A phenylalanine in a loop between a strand and a helix marked the site examined here, on a ComF family protein from Loigolactobacillus. The binder was a 63-residue minibinder. All structures and effects were predicted, and no binding measurements contributed.

Target sequence: MQTRQGLCQDCLTWQKKYPQLLHNRALFTYNDAMQEFFKQYKTSGDYQLSNCFTSVLGQFLKKMPADDYVPIPTDTKSYQRRGFNPVCGIFGKVVPLYECLNKRELPVKQAHKNRSERLATAQPFQANMDKCRPLAGKQIILLDDVYTTGRTLFHARDCLLRAVPSLKITTVTLAR

Starting binder sequence: MDRILKILFLAFPSAREDFNLKELKKIFLKALDSYRKYSGNSKEYEKYKKKFEIFIEKKAKKQ

This is the structural model for those sequences.
Amino acid sequence: MQTRQGLCQDCLTWQKKYPQLLHNRALFTYNDAMQEFFKQYKTSGDYQLSNCFTSVLGQFLKKMPADDYVPIPTDTKSYQRRGFNPVCGIFGKVVPLYECLNKRELPVKQAHKNRSERLATAQPFQANMDKCRPLAGKQIILLDDVYTTGRTLFHARDCLLRAVPSLKITTVTLAR
Amino acid sequence: MDRILKILFLAFPSAREDFNLKELKKIFLKALDSYRKYSGNSKEYEKYKKKFEIFIEKKAKKQ
């Protein structure tokens, strides 16, 4: 295993279950100020807050070359309640978004597996193969709003790599 | 409105170590200019611009 620069304790625990490191970069620490931002933006659905970080994100992403930028999708229920995808709101005016993932509703029937196995095998994302196939050999940035344990980003990365094994993926979030 | 500027002002001290002070100042002032253009609230813009410049000057003197 190479250098673990910037890895948190939760990232180290999660990486023990999966053999590959996530290369996540985040602009801000997930402190009280950022928690208050996300409470108002995501929970209260204040879309005007989506523009708070547009300039900062532009300068940050300018230093990270990528062929395409893939946002983490929101589920249908959250979209209907809130009226927007939070990741697309934050990043959509910063870089062109390549939406090639959908978030599916997984079946509940897994009674024969223990909880650890169910969590490890529950893939919430589906790849759109027609949109994923042109990504062969490219370098992309996978975008999410906050990195906590890395589970969301790892599952999305796994989904993309199963669809396009030659893909090179890094991840960027607003906070961690 | 005051809320958006407060969020911006409080978030930059938590910026991860990828930023130096010169870059942080440039990025923050651009974010304030974008907020002013979007909101049209020039009085609050000047208030937070002054607060940020003082904060950066104090931080630079301690380094």

Each variant was compared with the baseline, the best design up to that point. Mutations always refer to the binder. The starting design had no reliable pose on the target, so its contacts could not be assigned.

## Variant 1: I7F/A31D

I7F placed an aromatic ring in the binder's first helix, and A31D an acid in its second. Modelled against the target, the variant showed essentially no change in affinity. Its placement remained uncertain, and neither mutation was kept.

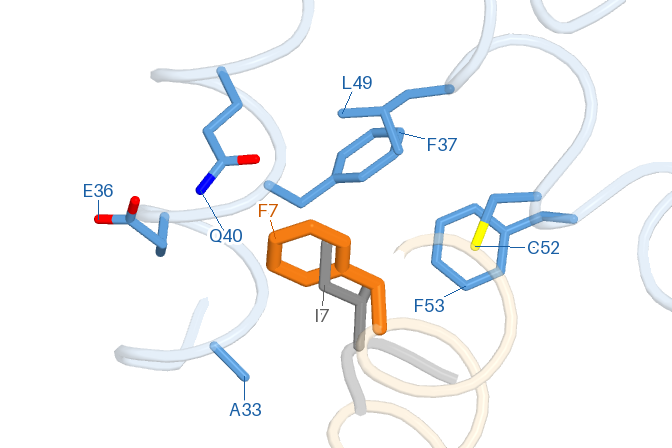
I7F near target A33, F37 and F53, with the old side chain gray, the new one orange and target residues blue. Throughout, dashed lines are the polar contacts of just the one model drawn; only those that persist from model to model count as bonds in the text.

## Variant 2: R3M/F12A

R3M removed a positive charge from the first helix, and F12A removed a ring. The variant was expected to bind less tightly than the baseline. With neither design convincingly docked, contacts offered no explanation.

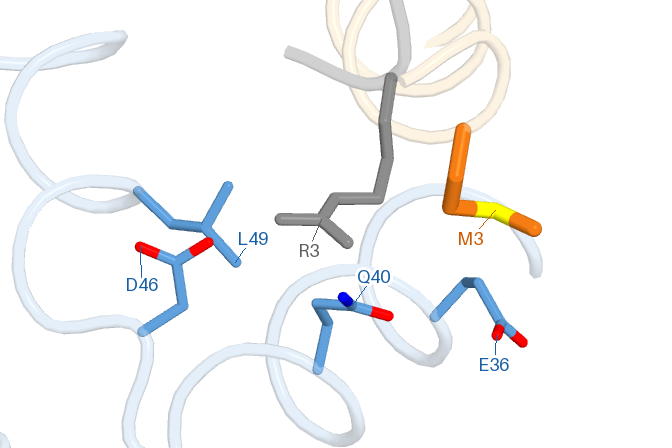
R3M near target E36, Q40 and D46.

## Variant 3: A15M

A15M lengthened a small side chain in the loop after the first helix. Placed in the baseline, it shifted predicted binding favorably. A well-defined pose emerged, with the methionine against target L27 and the loop phenylalanine, F28. It probably covered hydrophobic surface beyond alanine's reach. This variant became the baseline.

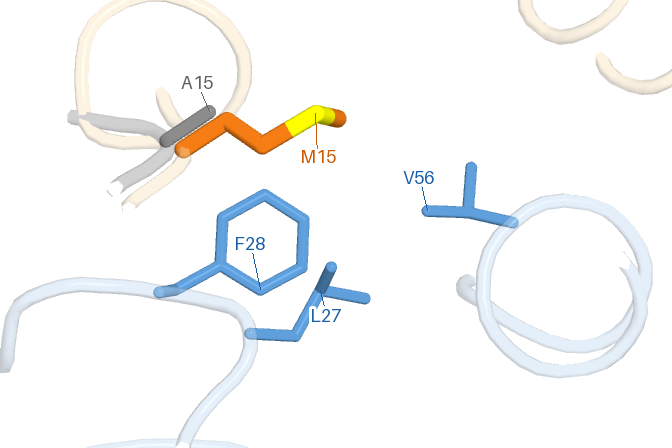
A15M near target L27, F28 and V56.

## Variant 4: R3H/L10T

Binder R3 formed a salt bridge with target D46, while binder L10 grazed target N31 and A33. With R3H/L10T in place, predicted binding fell, and the pose became uncertain. Histidine, shorter and mostly neutral, would replace the salt bridge poorly, although L10T may also have contributed.

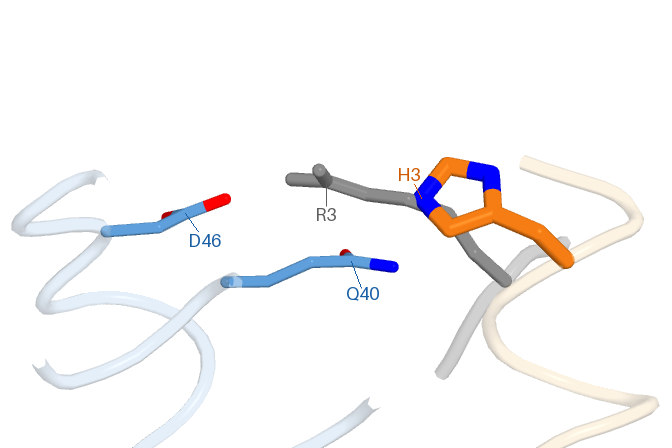
R3H overlaid on the baseline pose, near target Q40 and D46.

## Variant 5: R3Y

R3Y alone replaced the arginine paired with target D46. Once it was introduced, the design became a weaker binder in the prediction and lacked a dependable pose. This suggested that a positive charge mattered at this end of the helix.

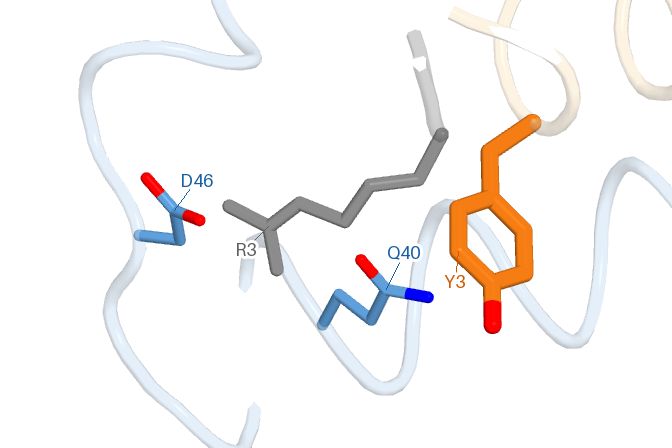
R3Y overlaid on the baseline pose, near target Q40 and D46.

## Variant 6: R16F

Binder loop residue R16 lay along target A26, L27, F28 and T29, hydrogen bonded backbone to backbone with target L27, and sat near the like-charged target R176. Relative to the baseline, R16F showed a predicted loss of affinity and no clear pose. Removing possible charge repulsion was not enough, perhaps because this position needed a polar tip.

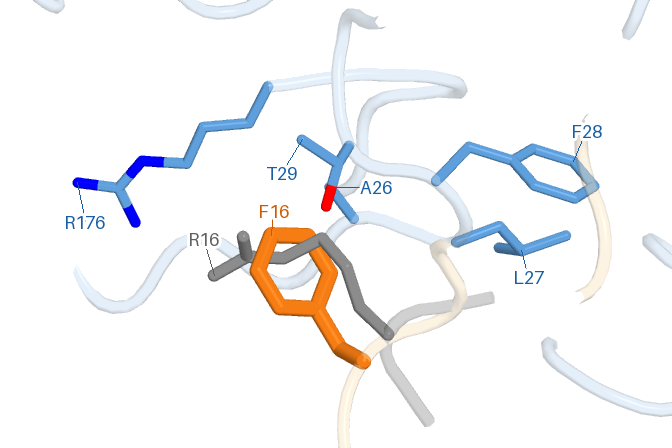
R16F near target A26, F28, T29 and R176.

## Variant 7: F12N/I27L

Binder F12 rested on target V56, and binder I27, in the second helix, on target V56 and Q59. F12N/I27L gave a large computed loss in affinity and could not be placed reliably. Putting a polar amide against valine seemed the likelier cause, but the mutations were not separated.

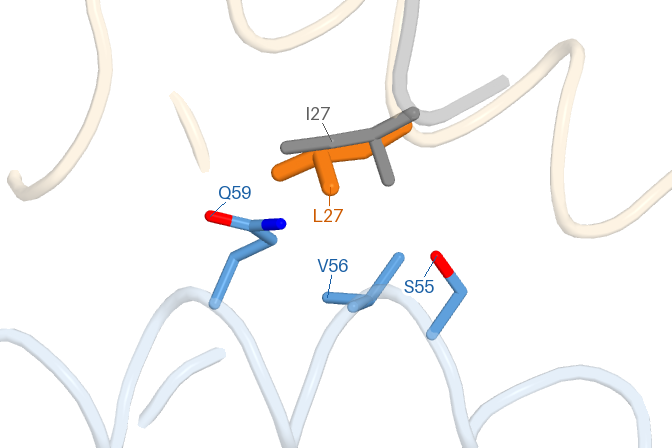
I27L near target S55, V56 and Q59.

## Variant 8: F19V

F19, in the binder loop, contacted target L27, F60 and K63. The F19V variant was predicted to bind less tightly than the baseline, and its pose was unresolved. Valine was probably too short to span the surface that the ring had covered.

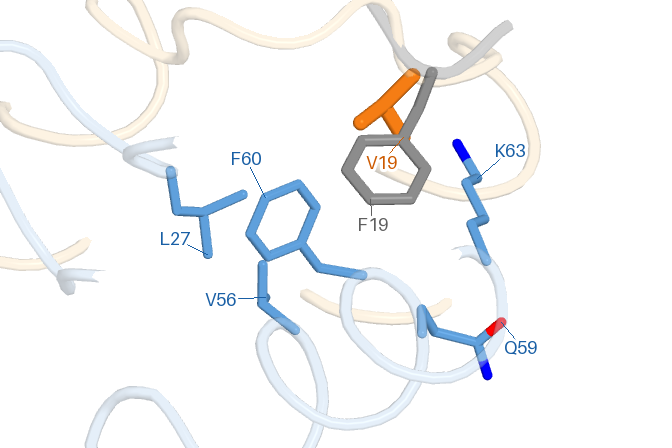
F19V near target L27, F60 and K63.

## Variant 9: I7V/L8I/E23Q

Binder I7 and L8 met target F37 and F53, respectively, while binder E23 in the second helix brushed target K63. Together, I7V/L8I/E23Q shifted modelled binding unfavorably and left the docking in doubt. Shortening or rebranching the side chains may have loosened their fit against the rings, though the lost charge could also have mattered.

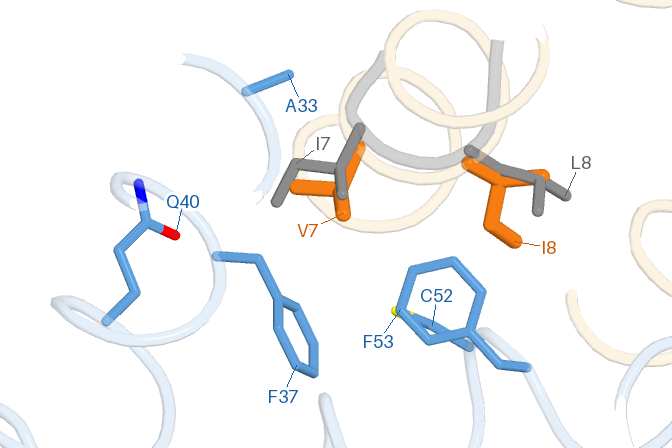
I7V and L8I near target F37, C52 and F53.

## Variant 10: L8A/R16F/I27M

Binder L8 touched target F53, binder R16 followed the target from A26 to T29, and binder I27 met target V56 and Q59. With L8A/R16F/I27M in place, computed binding fell and no firm pose remained. R16F had been unfavorable alone, so the other mutations could not be judged.

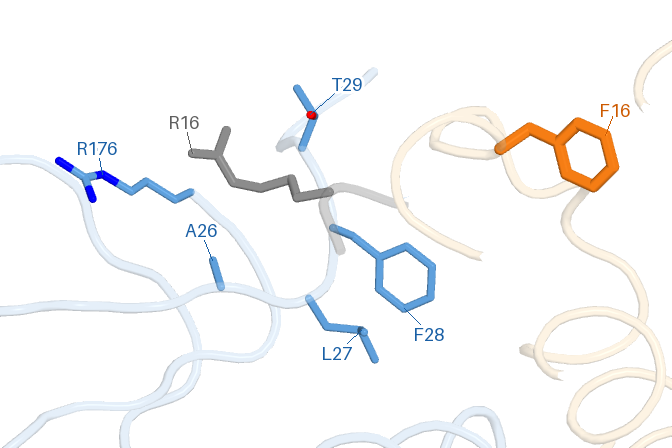
R16F overlaid on the baseline pose, near target F28, T29 and R176.

## Variant 11: R3H/M15F/E17Y

Binder R3 paired with target D46, and binder M15 covered target L27 and F28. Binder loop residue E17 formed a salt bridge with target R25 and touched target F60. R3H/M15F/E17Y made the design a weaker predicted binder, with no settled pose. Removing the charges behind both salt bridges may have sufficed, whatever the effect of M15F.

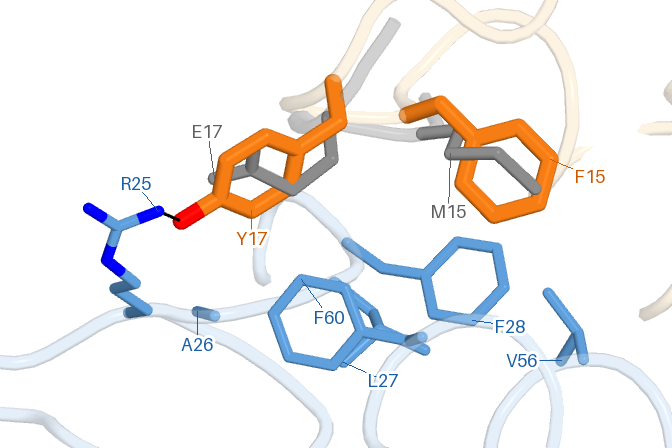
M15F and E17Y near target R25, L27, F28 and F60.

## Variant 12: S14M/K30N

Binder loop residue S14 hydrogen bonded to target T29 through its backbone, and also to target N31. Binder K30, in the second helix, only skimmed target S55. Compared with the baseline, S14M/K30N lost predicted affinity and a credible pose. Methionine plausibly disrupted a close polar fit, although it was not tested alone.

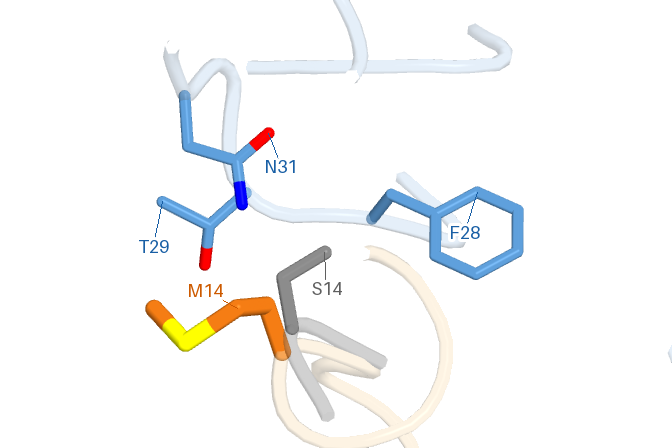
S14M near target F28, T29 and N31.

## Variant 13: A11E

A11, in the binder's first helix, sat against target F28. A11E produced a large loss in modelled affinity, and the pose could no longer be trusted. Glutamate probably forced both bulk and charge into a tight hydrophobic space.

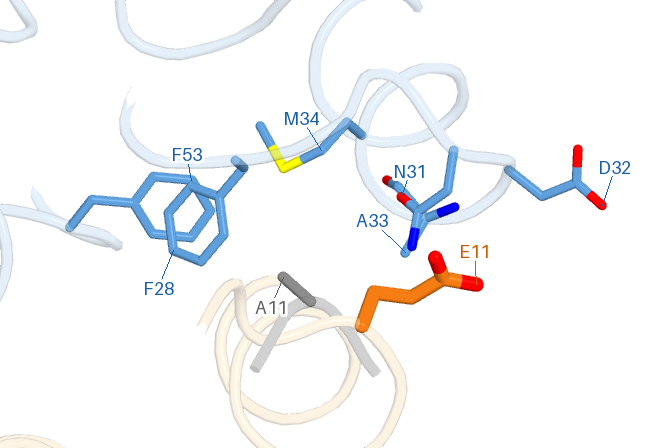
A11E overlaid on the baseline pose, near target F28, M34 and F53.

## Variant 14: S14H/M15E

Binder S14 bonded to target T29 and N31, and binder M15 lay on target L27 and F28. The S14H/M15E variant was expected to bind far less tightly than the baseline, and had no secure pose. An acid would suit that nonpolar patch poorly, and histidine may have crowded the neighboring hydrogen bonds.

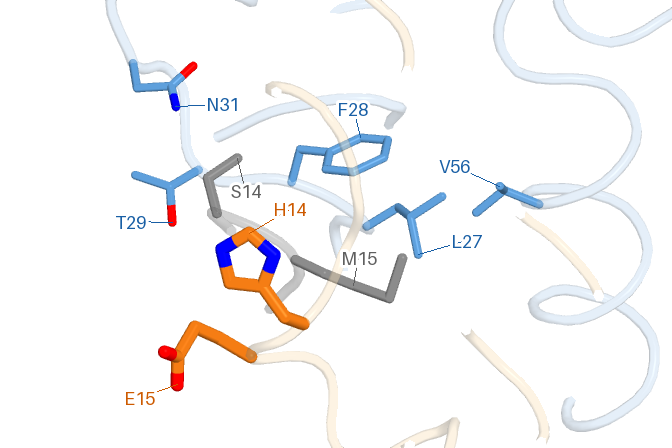
S14H and M15E overlaid on the baseline pose, near target L27, F28, T29 and N31.

## Variant 15: R16Y/I27L

Binder R16 ran along the target from A26 to T29, near target R176, and binder I27 touched target V56 and Q59. Placed in the baseline, R16Y/I27L shifted predicted binding very favorably, and both mutations were carried forward.

The tyrosine kept the backbone bond to target L27, packed against target R176 and hydrogen bonded to its backbone, which phenylalanine's side chain could not do. The new leucine also reached target S55. Binder I7 and L10 settled onto target A33, and binder A11 onto target M34, while binder S14 lost its backbone-to-backbone bond with target T29. Neither mutation could be credited alone, but the result pointed to F12N as the liability in variant 7.

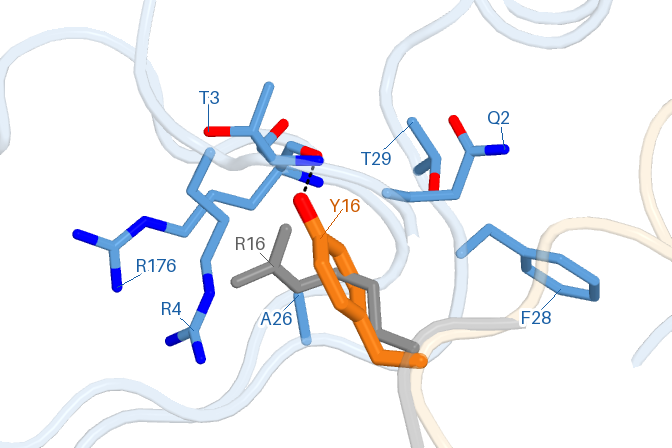
R16Y near target A26, F28, T29 and R176.

## Variant 16: A11S/Y16F

Binder A11 now contacted target F28 and M34, and binder Y16 bonded to the backbone of target R176. With A11S/Y16F in place, predicted binding fell sharply and the pose became unreliable. Adding a hydroxyl among nonpolar residues and removing one from a polar contact could each have been costly.

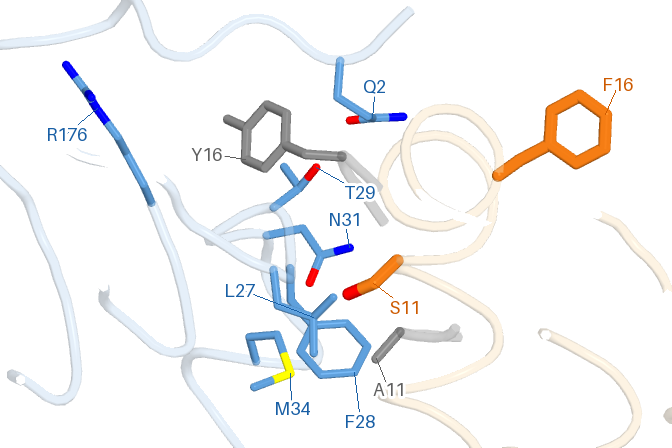
A11S and Y16F overlaid on the baseline pose, near target F28, M34 and R176.

## Variant 17: Y48K

Y48, in the binder's third helix, had no persistent contact with the target. Once Y48K was introduced, the design became a much weaker binder in the model, without a defined pose. Interface contacts did not explain this; the tyrosine may have supported the binder's own fold.

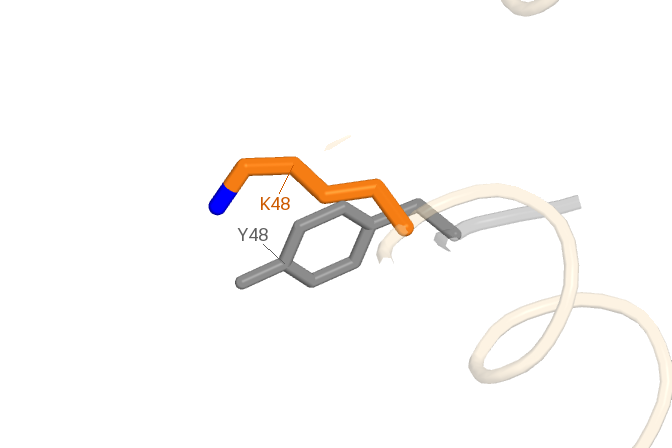
Y48K overlaid on the baseline pose, with no target residue close enough to show.

## Variant 18: I7M/A11M

Binder I7 lay against target A33, E36 and F37, and binder A11 against target F28 and M34. Relative to the baseline, I7M/A11M showed a large predicted loss of affinity. The complex remained defined: binder M7 lost target E36, while binder M11 additionally reached target F53. Extra bulk at position 11 may have wedged the helix outward, though I7M could have shared the blame.

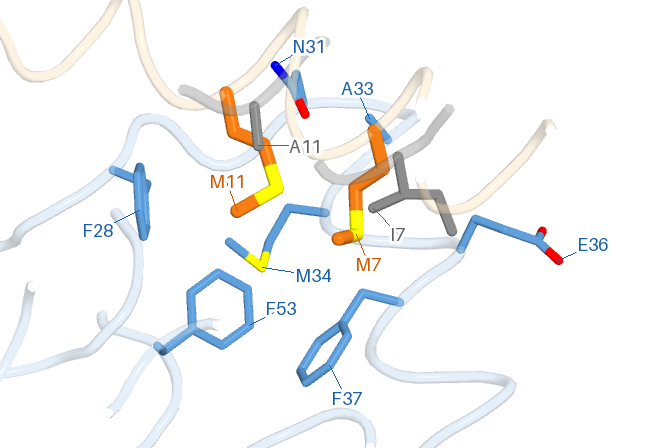
I7M and A11M near target F28, M34, F37 and F53.

## Variant 19: R3K/I4M/Y16R

In this baseline, binder R3 formed its salt bridge with target E36, binder I4 touched target L49, and binder Y16 bonded to the backbone of target R176. R3K/I4M/Y16R gave a computed gain in affinity and was retained.

The lysine kept the salt bridge and packed against target E36, while the methionine spread across target F37, L49, C52 and F53. The restored arginine preserved the bond to the backbone of target R176 despite their like charges. Binder E17 gained contact with target L27, and binder D18 and F19 with target K63. The methionine's broader packing was a plausible source of the gain, but was not isolated.

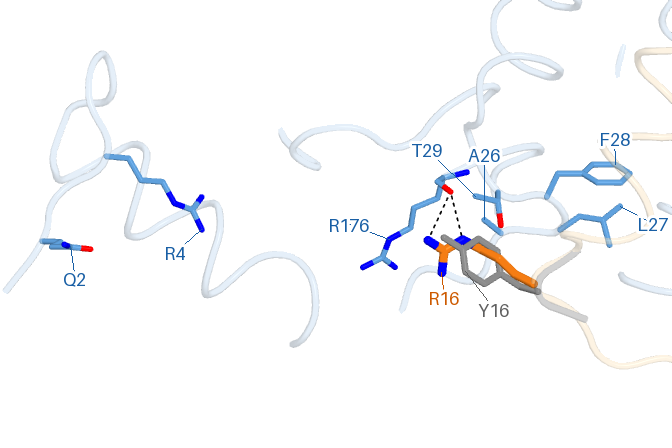
Y16R near target A26, F28, T29 and R176.

## The resulting design and its site

Variant 19 was the best design overall, with a confidently modelled interface and predicted binding far better than the start. Its net mutations were R3K/I4M/A15M/I27L.

Final binder sequence: MDKMLKILFLAFPSMREDFNLKELKKLFLKALDSYRKYSGNSKEYEKYKKKFEIFIEKKAKKQ

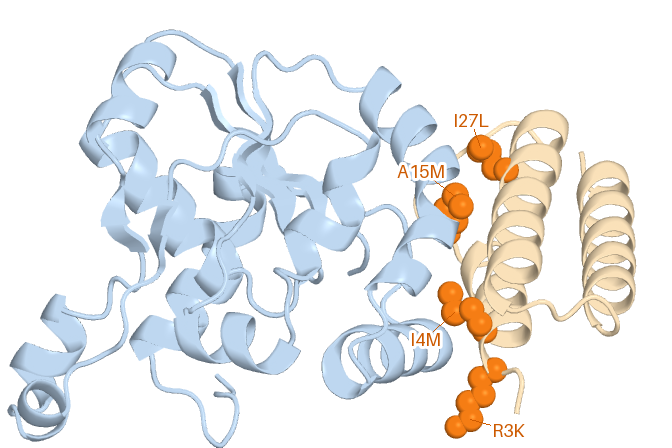
The final complex, with the target pale blue, the binder pale orange and side chains differing from the start as orange spheres.

The predictions favored a hydrophobic binder face over target F28 and the nearby helices. Methionine at binder position 15, against target L27 and F28, was the only mutation shown to help by itself. The face also used methionine at 4, aliphatic residues at 7, 8 and 27, phenylalanine at 12 and 19, and a small alanine at 11.

Around it, the preferred designs had a positive charge at binder position 3 for target E36 or D46, serine at 14 for target T29 and N31, and glutamate at 17 for target R25. Position 16 suited arginine or tyrosine, whose side chains could donate hydrogen bonds near target R176 while the backbone paired with target L27.

The predictions argued against charge at binder position 11, a neutral residue at 3, phenylalanine at 16, a shorter side chain at 19, and lysine at the noncontacting position 48. On the less certain evidence of combined mutations, they also disfavored bulk at 11 or 14 and polar side chains at 11, 12 or 15.